User: The target is a DUF5615 domain-containing protein from the Terrabacteria group: MNFLADENLDKLVDRLRQDGHFVWYVAEMERGISDDVVLDLANQEGALLLTSDKDFGELVFRLRRIASGVVLLVMRSRKI

The starting nanobody, numbered sequentially rather than by an antibody scheme, is: EVQLVESGGGLVQAGGSLRLSCVASGIAFSMQPLAWYRQPPGNERDWVATIHGDRTEYADSVKGRFTVSRDNAKNTLYLQMNSLEPEDTATYYCWDYRNRIWGQGTLVTVSS

Predicted complex (target, then binder):
Amino acid sequence: MNFLADENLDKLVDRLRQDGHFVWYVAEMERGISDDVVLDLANQEGALLLTSDKDFGELVFRLRRIASGVVLLVMRSRKI
Amino acid sequence: EVQLVESGGGLVQAGGSLRLSCVASGIAFSMQPLAWYRQPPGNERDWVATIHGDRTEYADSVKGRFTVSRDNAKNTLYLQMNSLEPEDTATYYCWDYRNRIWGQGTLVTVSS
């Protein structure tokens, strides 16, 4: 399975690479890369998009902008 | 039959350089993603570098010292290793993500 990981997923990316999976990680790319470029790359690579940005994940899923799918990683704040 | 064969390993002093090669046979070595991994003695394999098309990525521990490259005409993946350190001692493997094939490995030993 090919993966494209959105930002702030360092630990997950390290684990996926250690298991031999192909992962492109947005944090390692040029700063300011647009959401459209990220989506185009994911579709070009047949990659599953990994993101913790709920609004981004739901939007791309609803608009069918991603061919291979999206995994929304739920981030919870238990304080304040 | 798909095979990957690494070569170029050996004994080198700290601060030295080596270039590893991985030759593929039985596959079209076109634009598919490829990687180098390494297994230090007594440890699990660690990711080192990936190349896909024109994009390359490196583990933090090797950035600025190692360079991955590919010669599609020769069906060969390279790893240029500079400024070697004793912690770089490992068996180095090439990895074909698409076919899920490892090479047999080439040993690099870096002495102090």

Reply: Every structure and binding outcome here is a computed prediction, not a measurement.

User: The binder's Pro33, in CDR1, rests against target Phe22. What does P33R do to binding?

Reply: It weakens predicted binding. No reliable pose emerges, so contacts cannot explain why.

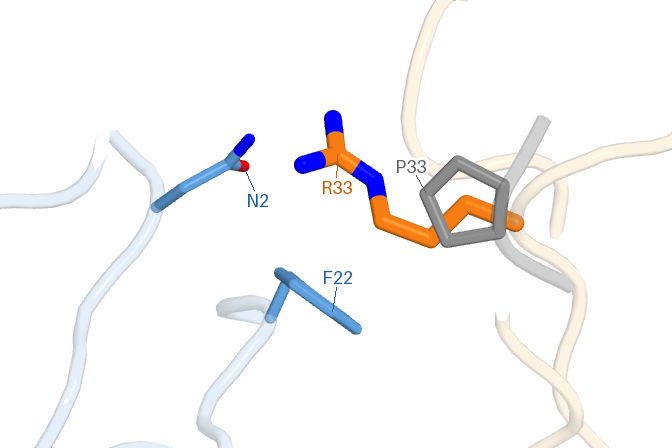
P33R, with the old side chain gray, the new one orange, and target Asn2 and Phe22 blue. These views use one predicted model apiece and draw its polar contacts as dashes; the text counts only contacts that most of the models share.

User: In CDR3, Tyr97 lies against target Gly20, His21 and Phe22. What does Y97G do to affinity?

Reply: It lowers predicted affinity and leaves the pose uncertain. Glycine has no side chain, so it probably leaves that target loop uncovered.

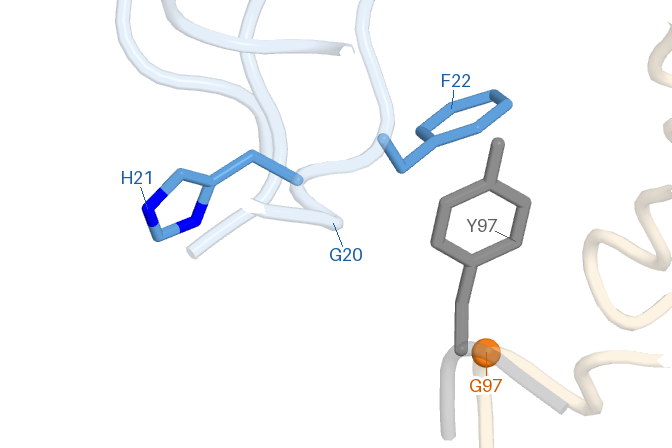
Y97G beside target Gly20, His21 and Phe22.

User: Thr50, in CDR2, touches target Phe22. Tell me plainly whether T50W helps or harms binding.

Reply: It helps in the prediction, making this the best design so far. Trp50 reaches both Phe22 and Trp24 of the target, and its broad ring likely suits that aromatic patch.

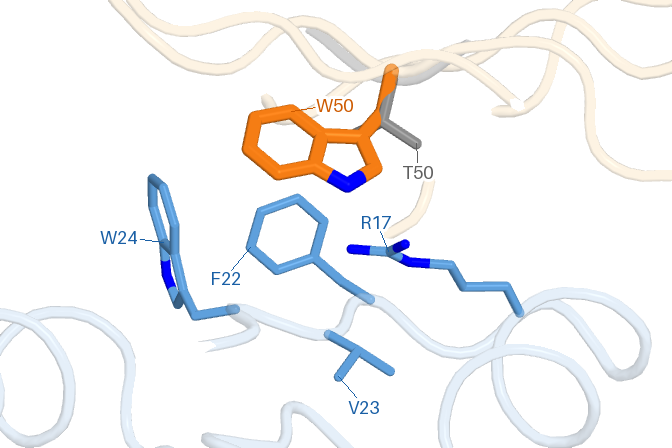
T50W beside target Phe22 and Trp24.

User: Binder Pro33 meets target Phe22. In CDR2, Glu57 presses against the like-charged target Glu28, while Tyr58 has no lasting contact. In what direction, if any, would P33R, E57A and Y58F move binding?

Reply: Predicted binding stays about level, so only T50W carries forward. Arg33 touches target Phe22 and forms a salt bridge with Glu45. Ala57 grazes target Arg17 and Glu28, Phe58 grazes Glu28 too, and binder Trp50 gains a hydrogen bond to the target's Val23 backbone. These contacts don't explain the lack of improvement.

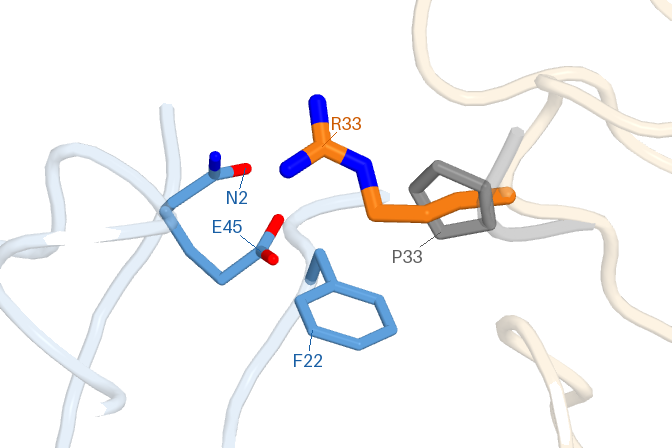
P33R beside target Asn2, Phe22 and Glu45.

User: CDR1's Ala28 has no steady contact, while binder Pro33 touches target Phe22 and Trp50 spans Phe22 and Trp24. True or false: the A28D, P33R, W50T variant binds less tightly than the best design so far.

Reply: True, it is predicted to bind far less tightly, with no dependable pose. Losing the large ring may contribute, but the replacements cannot be separated.

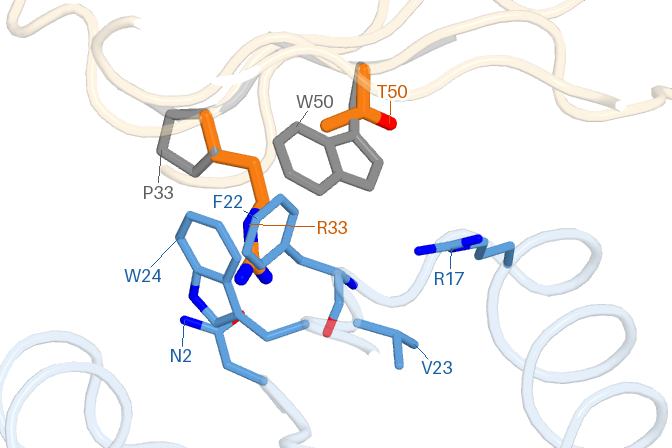
P33R and W50T beside target Asn2, Phe22 and Trp24.

User: Binder Glu57 meets target Glu28, Tyr97 covers the target's Gly20 to Phe22 loop, and CDR3's Arg98 brushes target Glu45. What do E57D, Y97V and R98F do to binding?

Reply: They greatly weaken predicted binding, and the pose is unresolved. Aspartate keeps the negative charge and valine may be too small to cover the loop, though no single cause is isolated.

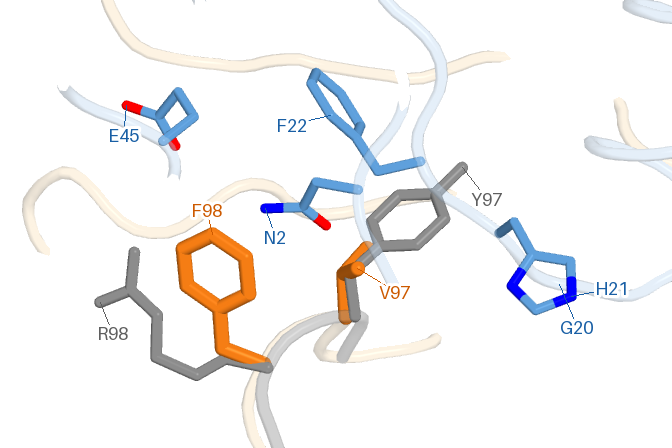
Y97V and R98F beside target Gly20, His21, Phe22 and Glu45.

User: CDR2's Gly53 and Tyr58 make no steady contact, and Glu57 sits against target Glu28. What do G53M, E57A and Y58F do to affinity?

Reply: They raise predicted affinity and join T50W in the best design so far. Met53 lies against target Trp24, Ala57 skims target Arg17 and Glu28, and Phe58 finds no lasting partner. Added hydrophobic contact and relief of charge repulsion are both plausible, but the credit belongs to the set.

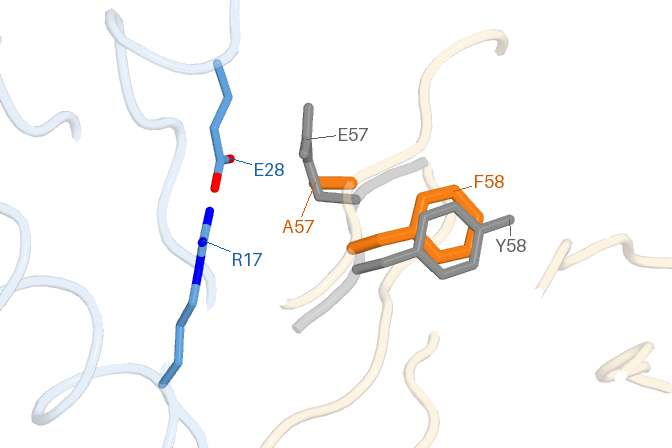
E57A and Y58F with target Arg17 and Glu28.

User: In CDR3, Trp95 touches target Gly20 and hydrogen-bonds to its backbone, and Tyr97 covers the same loop. Binder Phe58 has no steady partner. Tell me plainly whether F58H, W95Y and Y97E help or harm.

Reply: They harm predicted binding badly, leaving no trustworthy pose. Changing both rings that hold this loop probably costs packing and the hydrogen bond.

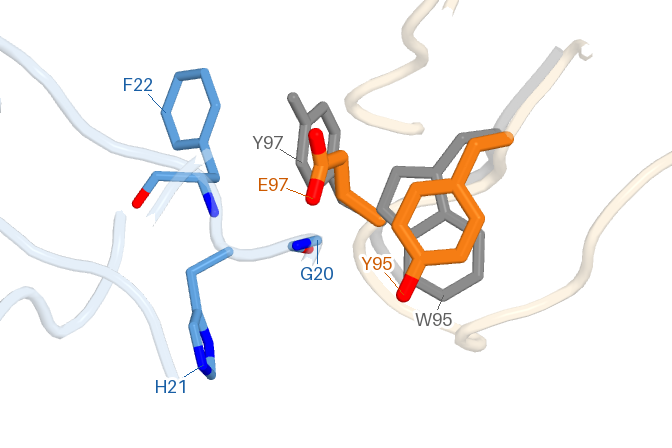
W95Y and Y97E beside target Gly20, His21 and Phe22.

User: Binder Trp50 spans target Phe22 and Trp24. CDR2's Arg55 touches target Trp24 and forms a salt bridge with Glu30, while CDR3's Arg100 grazes target Met1, Asp19 and Gly20. Which way, if any, would W50Y, R55M and R100Y move binding?

Reply: Sharply downward in the prediction, with no settled pose. Methionine cannot keep the salt bridge, which may compound the effect of a smaller ring at position 50.

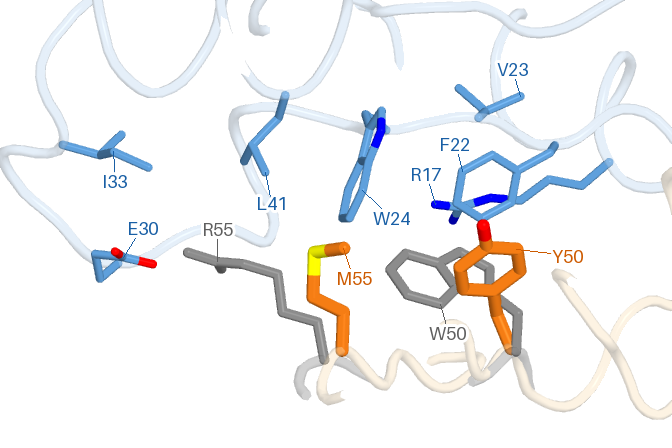
W50Y and R55M beside target Phe22, Trp24 and Glu30.

User: On the binder, Phe58 lacks steady contact, Tyr97 covers the target's Gly20 loop, and Arg100 brushes its edge. True or false: the F58K, Y97V, R100E variant binds less tightly than the best design so far.

Reply: True, predicted binding is much weaker and the pose uncertain. Losing Tyr97 is again a suspect, and the new glutamate might repel target Asp19.

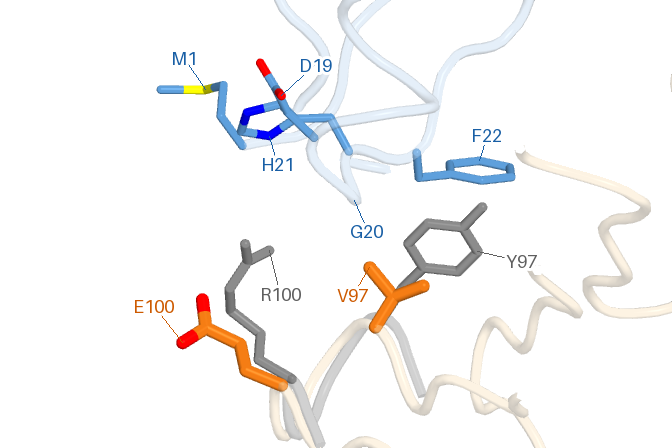
Y97V and R100E beside target Asp19, Gly20, His21 and Phe22.

User: CDR2's Trp50 and His52 both touch target Phe22 and Trp24. His52 also hydrogen-bonds to target Glu45, as binder Trp95 does to the target's Gly20 backbone. What do W50T, H52K and W95L do to binding?

Reply: They weaken modelled binding greatly, and no convincing pose appears. Removing three rings, two of them making hydrogen bonds, likely strips away too much of the interface.

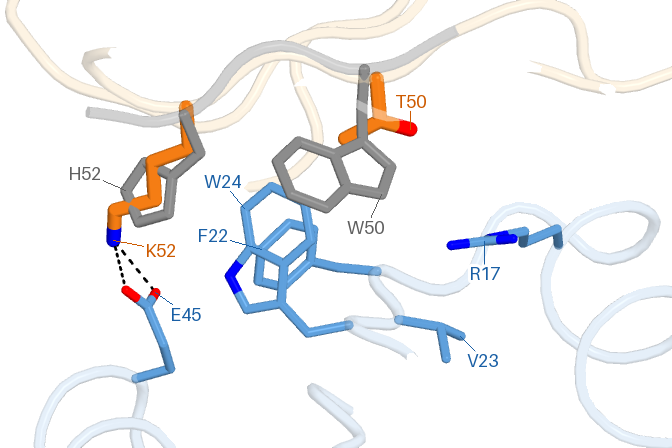
H52K and W50T beside target Phe22, Trp24 and Glu45.

User: Binder Pro33 still rests on target Phe22. What does P33L do to affinity?

Reply: It lowers predicted affinity steeply. The binder adopts a different pose, with Leu33 against target Leu41 in a helix. The branched side chain may fit poorly in the original arrangement.

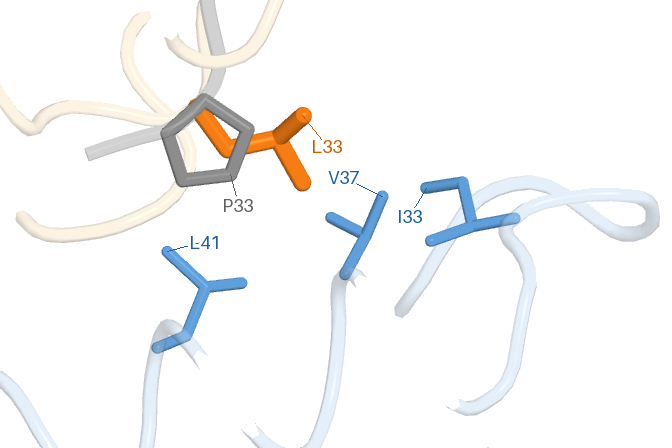
P33L with target Ile33, Val37 and Leu41.

User: Binder Tyr97 lies along target Gly20, His21 and Phe22. Tell me plainly whether Y97R helps or harms.

Reply: It harms predicted binding severely, with no reliable pose. Since glycine also loses here, this loop seems to favor an aromatic face, which a long, charged chain cannot supply.

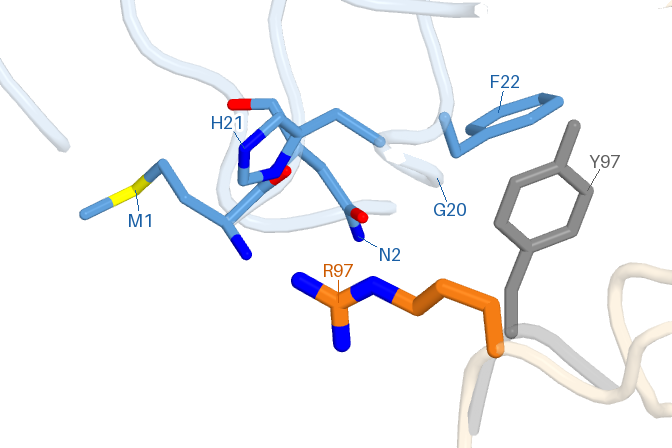
Y97R beside target Gly20, His21 and Phe22.

User: Binder Trp50 contacts target Phe22 and Trp24. In what direction, if any, would W50Y alone move binding?

Reply: Downward, by the prediction. Tyr50 reaches both of the same target rings, so the partners alone don't explain it. It may fill the space less well in this design.

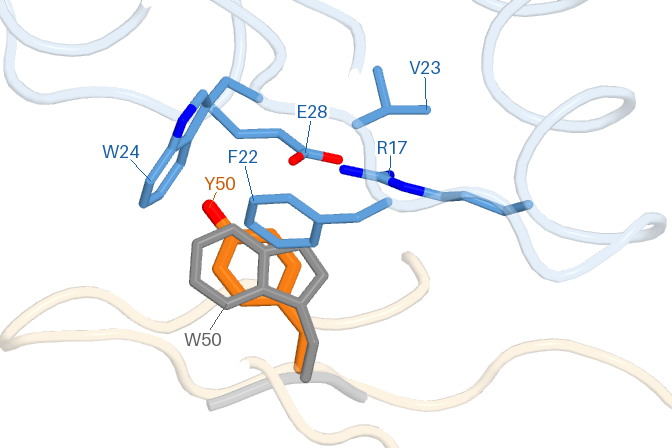
W50Y beside target Phe22 and Trp24.

User: Binder Trp50 covers that aromatic pair, Ala57 skims target Arg17 and Glu28, and Arg100 grazes target Met1, Asp19 and Gly20. True or false: the W50I, A57H, R100Y variant binds less tightly than the best design so far.

Reply: True, it is expected to bind far less tightly, and its pose is unclear. Less coverage at binder position 50 and crowding at 57 are possible causes.

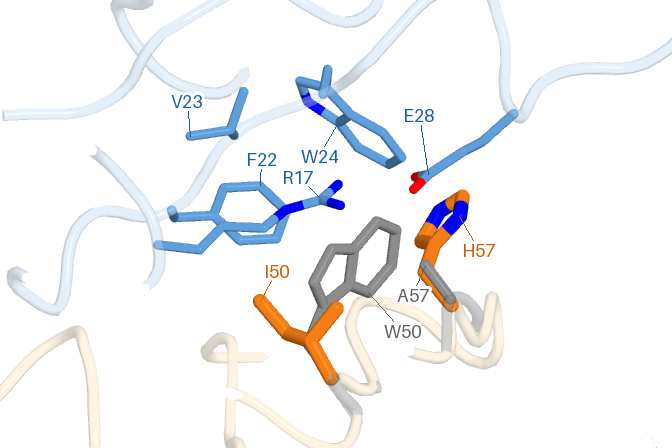
W50I and A57H beside target Arg17, Phe22, Trp24 and Glu28.

User: Binder Trp50 and Ala57 have those same contacts, and Tyr97 covers the target's Gly20 loop. What do W50F, A57M and Y97L do to binding?

Reply: They weaken computed binding greatly, leaving no dependable pose. All the new side chains are hydrophobic, which suggests that shape matters here as well as greasiness.

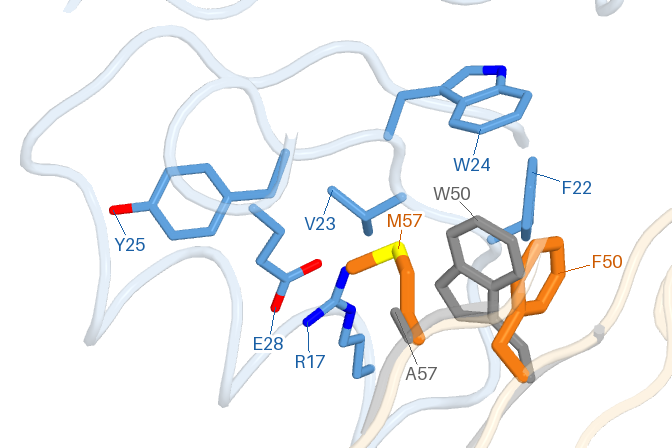
W50F and A57M beside target Phe22, Trp24 and Glu28.

User: Binder Pro33 touches target Phe22, Trp50 spans target Phe22 and Trp24, and binder Arg98 now has no steady contact. What do P33R, W50T and R98S do to affinity?

Reply: They raise predicted affinity, giving a new best design so far. Arg33 lies against target Asn2 and Phe22 and forms a salt bridge with Glu45. Thr50 touches both target rings, and Ser98 has no lasting contact. Binder Arg55 gains target Leu41 but loses its bridge to Glu30, while target Trp24 gains binder Ala57 and loses His52.

Arg33 with Thr50 fares poorly in the earlier designs, so context apparently matters. The CDR2 replacements may accommodate the pair, or removing Arg98 may ease repulsion with Arg33, but neither idea is isolated.

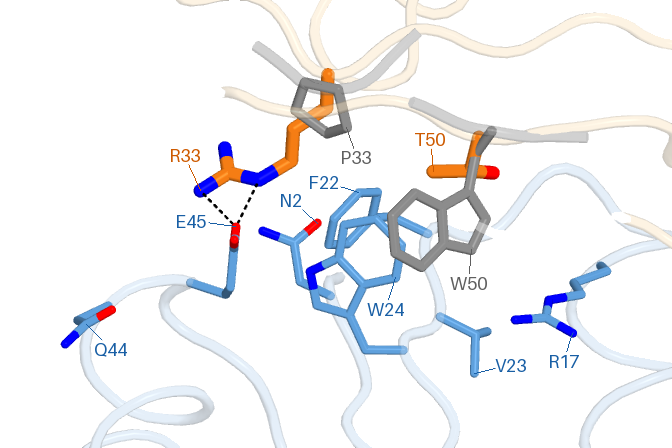
W50T and P33R beside target Asn2, Phe22, Trp24 and Glu45.

User: Which design is best overall?

Reply: That one, predicted to bind far better than the start. It carries P33R, G53M, E57A, Y58F and R98S: EVQLVESGGGLVQAGGSLRLSCVASGIAFSMQRLAWYRQPPGNERDWVATIHMDRTAFADSVKGRFTVSRDNAKNTLYLQMNSLEPEDTATYYCWDYSNRIWGQGTLVTVSS

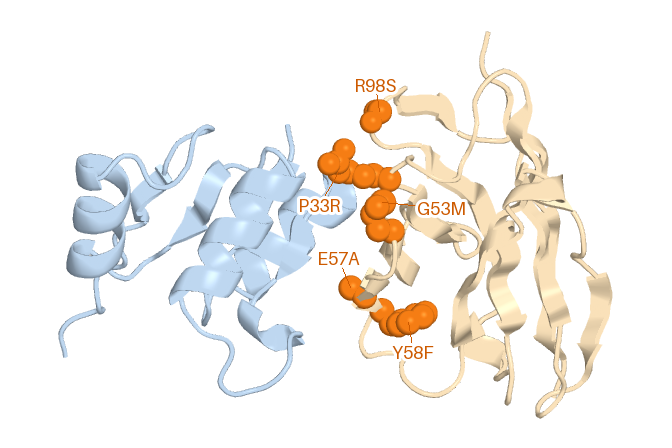
The final complex, with the target pale blue, the binder pale orange and side chains differing from the start as orange spheres.

User: What does this target want from a binder?

Reply: The predictions favor covering the target's Gly20 to Phe22 loop with the binder's aromatic Trp95 and Tyr97, while framework Tyr37 and Trp47 hold target Arg17. Around target Phe22 and Glu45, they favor side chains that combine packing with polar bonds: binder His52 and, in a suitable context, Arg33.

Near target Trp24 and Glu28, they favor keeping binder Arg55 and adding Met53, a small neutral Ala57 and Phe58 as a set. Binder position 50 prefers tryptophan alongside Pro33, yet threonine serves in the final combination.

They disfavor leucine at binder position 33, tyrosine in place of Trp50, and every tested design that gives up Tyr97.